A binder at this site on the DUF1573 domain-containing protein from Crocinitomix faces strands and loops rich in lysine, arginine and uncharged polar residues. Covering them displaces water, so their charges and hydrogen-bonding groups need new partners. All structures and binding outcomes here were computed, and none was measured.

Target sequence: MKKLILIAGIALTITACTSNEGANDEARRTEYAKFLDSPTTIEYDEEVFNFGEVKEGEMVKHTFKFTNTGDEQLILVNVNGSCGCTVPESWPKHPIAPGEGGEISVVFNTNDRVGKAQKSIRIEANTAPVSTTAVQLVGTVVE

Starting minibinder, 85 residues: QLYWTEKDVELMKERIKKIKKKYPDSIKSFKVELVLDPNGYSLLDIEAELTDGKYIDMDAPAFVSLEEAAEIFEEMLEEYEEENA

A model of the two together, with the target as the first chain:
Amino acid sequence: MKKLILIAGIALTITACTSNEGANDEARRTEYAKFLDSPTTIEYDEEVFNFGEVKEGEMVKHTFKFTNTGDEQLILVNVNGSCGCTVPESWPKHPIAPGEGGEISVVFNTNDRVGKAQKSIRIEANTAPVSTTAVQLVGTVVE
Amino acid sequence: QLYWTEKDVELMKERIKKIKKKYPDSIKSFKVELVLDPNGYSLLDIEAELTDGKYIDMDAPAFVSLEEAAEIFEEMLEEYEEENA
Repeated sequence: MKKLILIAGIALTITACTSNEGANDEARRTEYAKFLDSPTTIEYDEEVFNFGEVKEGEMVKHTFKFTNTGDEQLILVNVNGSCGCTVPESWPKHPIAPGEGGEISVVFNTNDRVGKAQKSIRIEANTAPVSTTAVQLVGTVVE
Repeated sequence: QLYWTEKDVELMKERIKKIKKKYPDSIKSFKVELVLDPNGYSLLDIEAELTDGKYIDMDAPAFVSLEEAAEIFEEMLEEYEEENA
């Protein structure tokens, strides 16, 4: 069963991942390796977005803006959330030139989440002194 | 650190148990889970069901220390208790 799914999984993986994400991820990781010796810096306009109070079942959408503040090209290698409830919708897949910026759009699904929430989106990039940063959605989901 | 470990889960569970004792009658149950991405466990998820059936739901990237993550969880719980006291 698992081997048959994996053998047919080139087609299933393409279908299940809604695109050629596996191939695009490998190409970007190869390109990221080329930038490892040329790190840059990243700044976010806002690292924490407080969505206040929202009713359970609402979708919290927010766009985080960033700037390449260093002297080398910036590439985002991976952007991920904690579960299917917090997902990056879009983020730039191409290198970002020095002084230029981009946007990371995220969605938090509040179903079954009544109470206090703090959800992180992790960004991996060719940055120094650390290759990993995060942005956060914080707030309260009410009935 | 770049990724959480299974030991980090156990250490976080111990910290949440201490917080639970500090706030008796607030936390009904809790779980601490690792979130997998292609390269490892980049996020640690803490979900506590409170005695009124509502939740404290947080996650933390691995570059946040266990101590900082536990403090954030405790602050969220304190805020909830103050709002619903």

At the start, the binder's third strand paired with the target backbone from V114 to S120. Its first two strands reached target N80 to S82, and its second helix lay against target K116 to Q118.

## Design 1: D59Y

With D59Y, predicted binding dropped sharply. In the binder's third strand, D59 had formed a salt bridge with target K119 and hydrogen bonds with S82 and S120. The variant could not be placed reliably on the target. Tyrosine probably brought too much bulk to this polar spot while removing a useful charge, and D59 stayed.

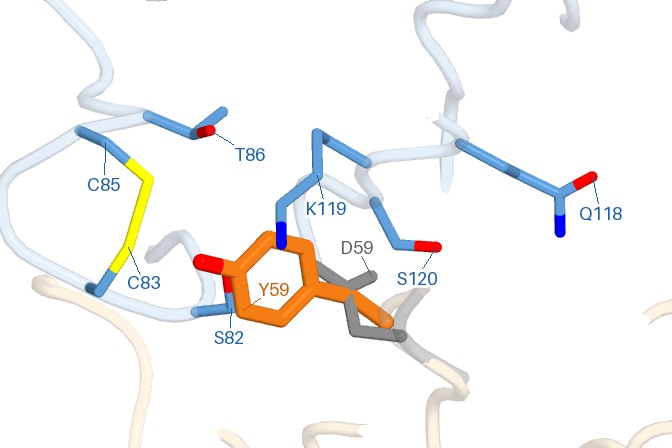
D59Y laid onto the earlier pose near target S82, K119 and S120, with the old side chain gray, the new one orange and target residues blue. Only one of the repeated predictions is pictured each time, with dashes for its possible hydrogen bonds; the text follows the consensus of the predictions, so the two can differ.

## Design 2: L43F

I read L43F as a predicted gain for binding. This second-strand position kept its contacts with target G81 and S82 and added R122, perhaps because a flat ring suits both exposed backbone and arginine. The binder settled differently, bringing its Y41 against target R122 while its V35 and S42 lost contact. This became the best design so far.

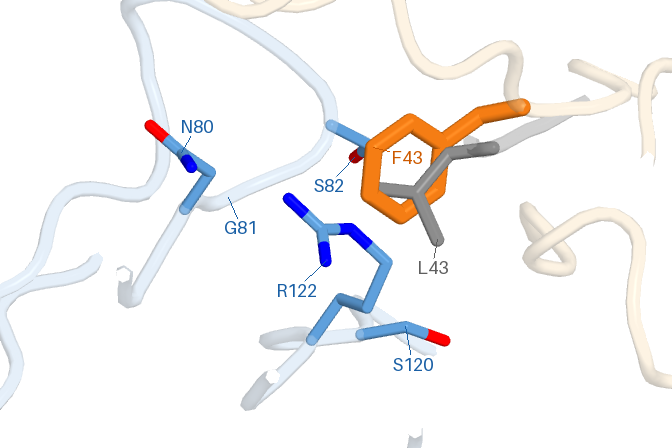
L43F beside target G81, S82 and R122.

## Design 3: K54F

Next came K54F, which hurt modelled binding. The third-strand lysine had rested against target V114, and phenylalanine touched both V114 and G115. The added contact did not explain the loss, though a partly exposed ring may be less comfortable there than lysine. K54 was retained.

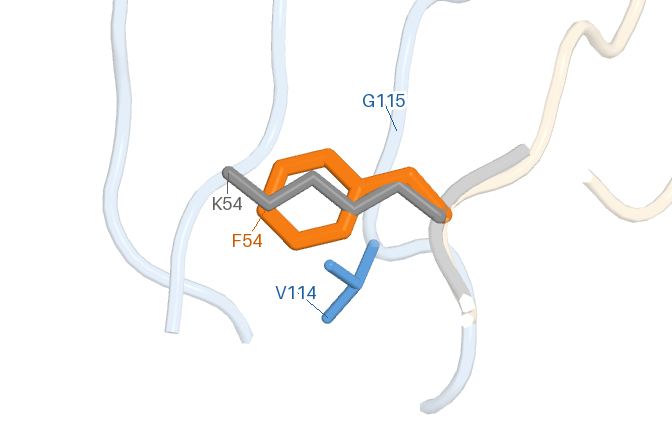
K54F beside target V114 and G115.

## Design 4: F63V

Given F63V, predicted binding rose. The loop phenylalanine had covered target T132, T133 and A134, whereas valine reached only T132. However, binder M58 now met target Q118, and binder P61 met S120 and R122, while binder I56 and D57 lost some packing. The smaller side chain may have let its neighbours sit closer. V63 was carried forward.

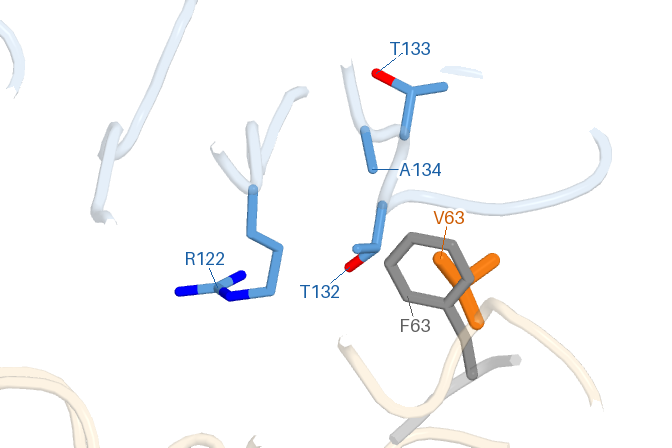
F63V beside target T132, T133 and A134.

## Design 5: P61L

As I saw it, P61L was a large predicted loss. Leucine still touched target S120 and R122 from this loop, but binder D59 lost a backbone hydrogen bond to S120, and binder D37 and P38 stopped packing against target N80. Proline's rigidity plausibly held the end of the pairing strand in position. P61 stayed.

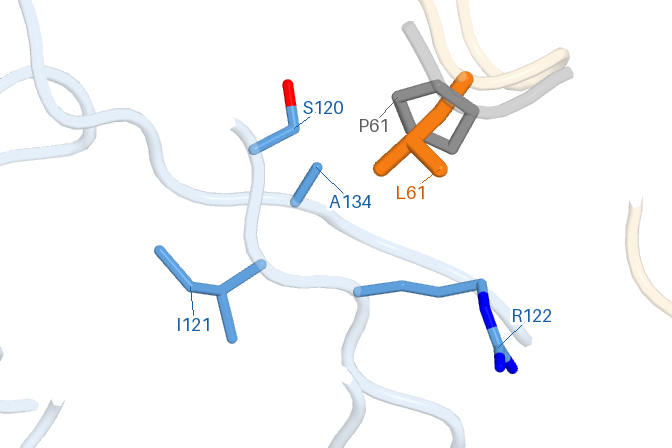
P61L beside target S120 and R122.

## Design 6: E47L and M76F

Next were E47L and M76F, which together helped modelled binding. In the second strand, leucine lay against target R113, where glutamate had made no lasting contact. In the second helix, phenylalanine kept methionine's contacts with target K116 to Q118 and added V138. Binder D57 regained packing with target R113, while binder Y80 left K116. More nonpolar contact was a likely benefit, though neither replacement was tested alone. Both entered the best design so far.

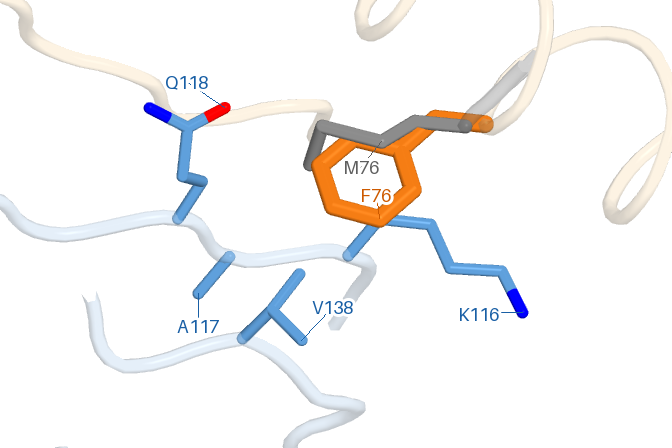
M76F near target K116, Q118 and V138, with the old binder laid onto the new pose.

## Design 7: P24A

With P24A, computed binding fell steeply. Neither residue in this binder loop made steady contact with the target, yet the binder moved. Its P38 and N39 lost contacts with target N80, N78 and D25, despite gains elsewhere, including a salt bridge from binder D45 to target K119. Proline may have mattered indirectly, by shaping the fold, and it was kept.

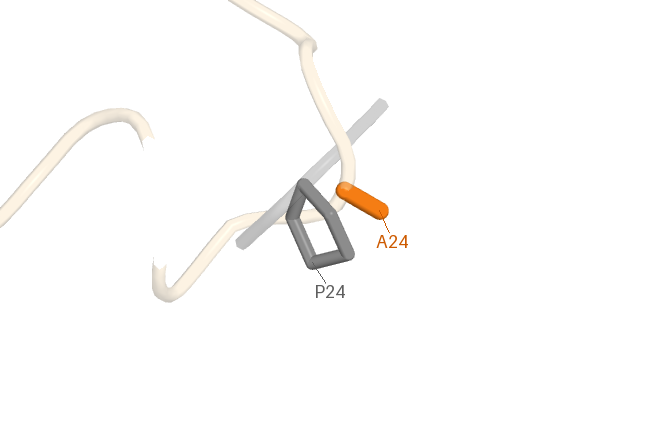
P24A, with no target residue near enough to draw.

## Design 8: S42P, M58I and A60M

I took S42P, M58I and A60M as a joint gain in predicted binding. Second-strand position 42 remained off the target. In the third strand, I58 kept the contact with target Q118, and M60 grazed Q118 as well as the S120 that alanine had brushed. Binder V63 gained target T133 and A134, while binder N39, D57 and D59 gave up some contacts. Nothing here clearly explained the gain or singled out a replacement. All three were carried forward.

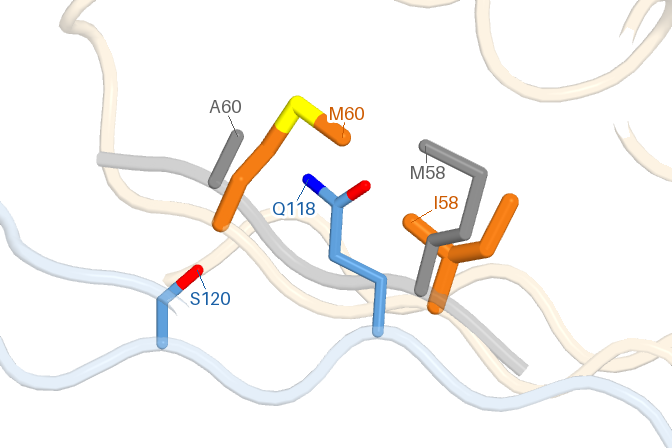
M58I and A60M beside target Q118 and S120.

## Design 9: I72K and E83Y

Then came I72K and E83Y in the second helix, which left modelled binding about the same. Position 72 only skimmed target Q118 with either residue. Tyrosine gave up E83's salt bridge to target K116, suggesting that this pair contributed little, as is common for exposed charges. Neither replacement was kept.

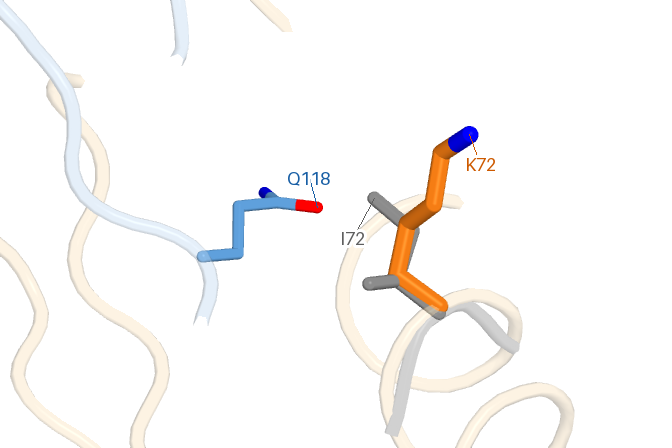
I72K beside target Q118.

## Design 10: L2R

Given L2R, predicted binding stayed about level. This loop position near the binder's amino terminus had no lasting target contact before or after, so the new charge probably faced solvent. The best design so far was unchanged.

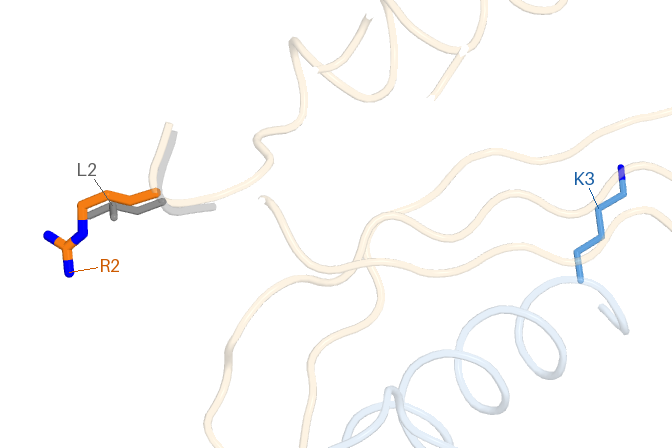
L2R with target K3.

## Design 11: L36V, D37E and D57L

To my eye, L36V, D37E and D57L amounted to a large predicted loss. Third-strand L57 kept the backbone pairing and touched target R113 and A117, but lost aspartate's salt bridges to R113 and K119. In the first strand, position 37 traded target N80 and a salt bridge to R122 for contact with C83, while position 36 stayed clear of the target. Binder P38, N39 and F43 also lost packing. Lost charge pairing was a plausible cause, but the replacements could not be separated. All were discarded.

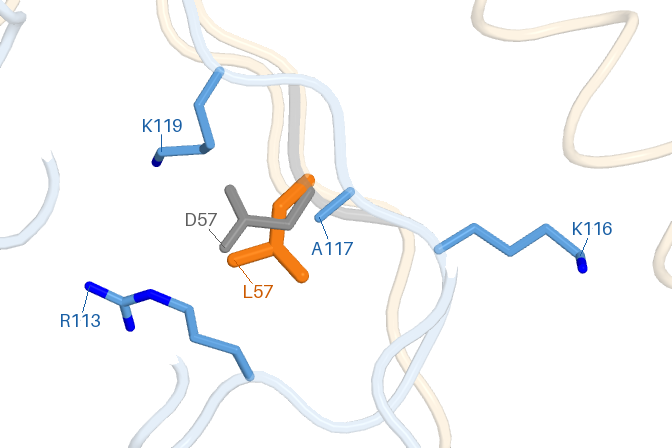
D57L among target R113, K116, A117 and K119.

## Design 12: G40F, I58Y and F76H

Next were G40F, I58Y and F76H, which badly hurt modelled binding. Binder I58 had touched target Q118, binder F76 had covered K116, Q118 and V138, and second-strand G40 had made no steady contact. No dependable binding arrangement emerged for the variant. Crowding at 58, polarity at 76 or loss of glycine's backbone freedom could each have contributed. None was adopted.

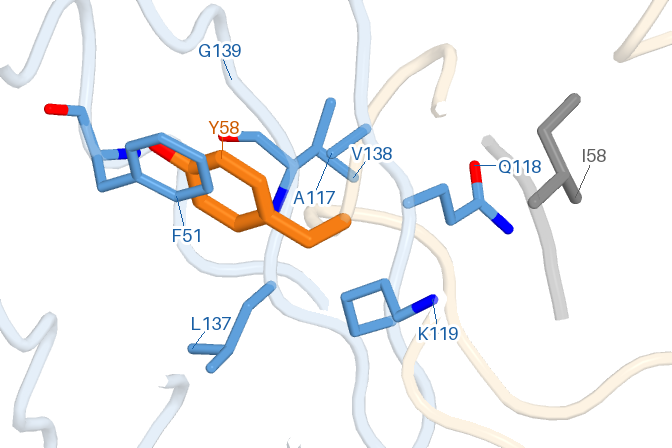
I58Y laid onto the earlier pose near target A117, Q118 and V138.

## Design 13: L47R

With L47R, computed binding held roughly steady. Leucine's packing against target R113 gave way to a hydrogen bond with the backbone of target D112, and binder Y55 also lost its R113 contact. Those losses and the like charge beside R113 may have offset the new bond. L47 remained.

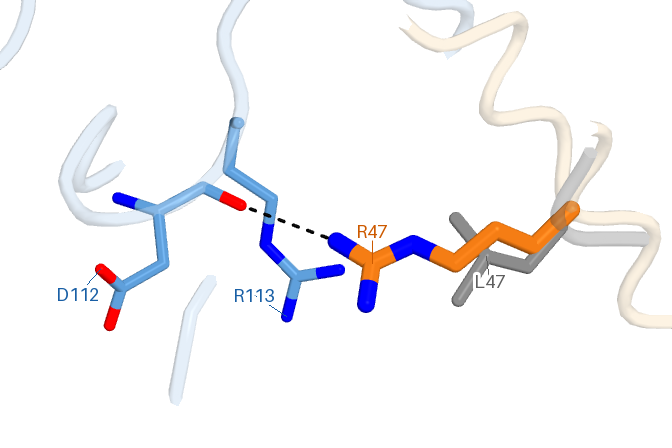
L47R beside target D112 and R113.

## Design 14: Y3L and E79Q

I saw Y3L and E79Q as a non-event for predicted binding. Loop position 3 stayed off the target, and in the second helix glutamine lay against target K116 as glutamate had. That contact apparently needed no negative charge. Neither replacement went forward.

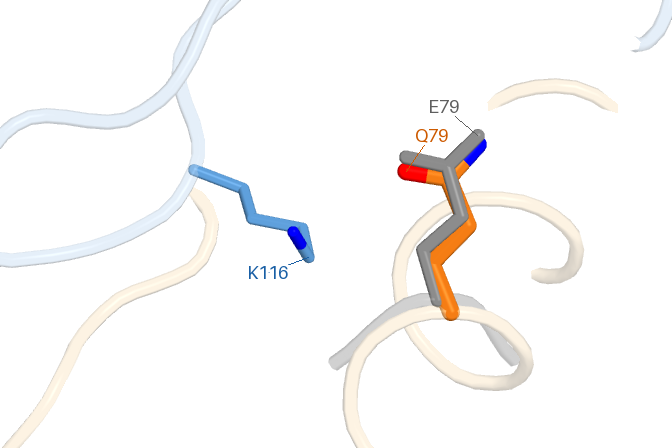
E79Q beside target K116.

## Design 15: N39Q and Y55G

Then came N39Q and Y55G, which hardly changed modelled binding. The longer loop amide still touched target N78 but lost hydrogen bonds to N78 and N80. Third-strand glycine gave up tyrosine's contact with target R113, and binder K54 left V114. The backbone bonds to target V114 and K116 survived, suggesting that position 55 served mainly through its main chain. Both replacements were set aside.

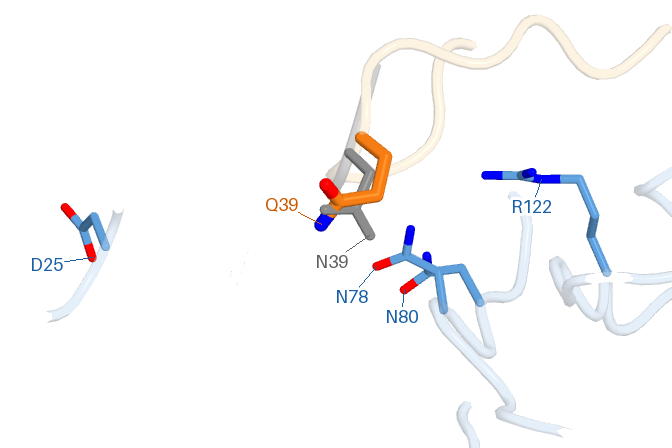
N39Q near target N78 and N80.

## Design 16: Y3V and D37T

Given Y3V and D37T, predicted binding stayed about level. Position 3 again made no steady contact. Threonine kept aspartate's contact with target N80 but not its salt bridge to R122, and the binder repositioned, loosening its P38 and N39 from target N78 and N80. That bridge therefore seemed dispensable. Neither replacement was kept.

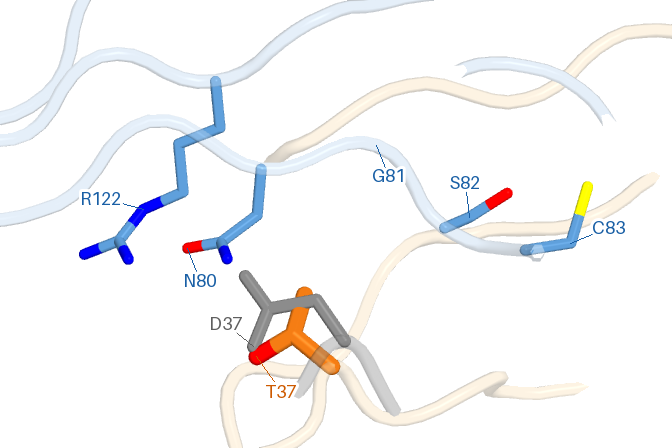
D37T beside target N80 and R122.

## What the target wants

Design 8 was the best overall, carrying S42P, L43F, E47L, M58I, A60M, F63V and M76F. It was predicted to bind far better than the start, with a confidently modelled interface.

Final sequence: QLYWTEKDVELMKERIKKIKKKYPDSIKSFKVELVLDPNGYPFLDILAELTDGKYIDIDMPAVVSLEEAAEIFEEFLEEYEEENA

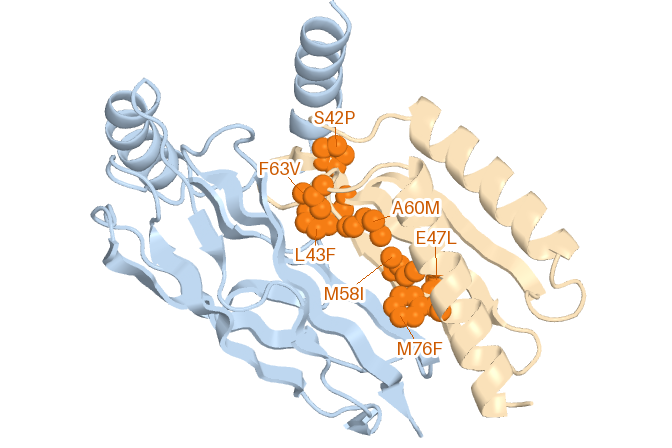
The final complex, with the target pale blue, the binder pale orange and side chains that differ from the start as orange spheres.

The predictions favor a binder strand that pairs with target V114 to S120 through positions 55, 57 and 59. Short acidic side chains at 57 and 59 meet target R113 and K119, though only D59 was tested alone. Around that strand, they favor an aromatic at 43 against target G81, S82 and R122, proline at 61 and a compact nonpolar residue at 63. Phenylalanine at 76, reaching target V138, and isoleucine at 58 have support only in combination with other replacements.

The modelled interface tolerated the changes tried at binder positions 2, 3, 39, 55, 72, 79 and 83. The predictions argue against aromatics at 54 or 59, against replacing P61 or the distant P24 and, less certainly, against removing the charge at 57.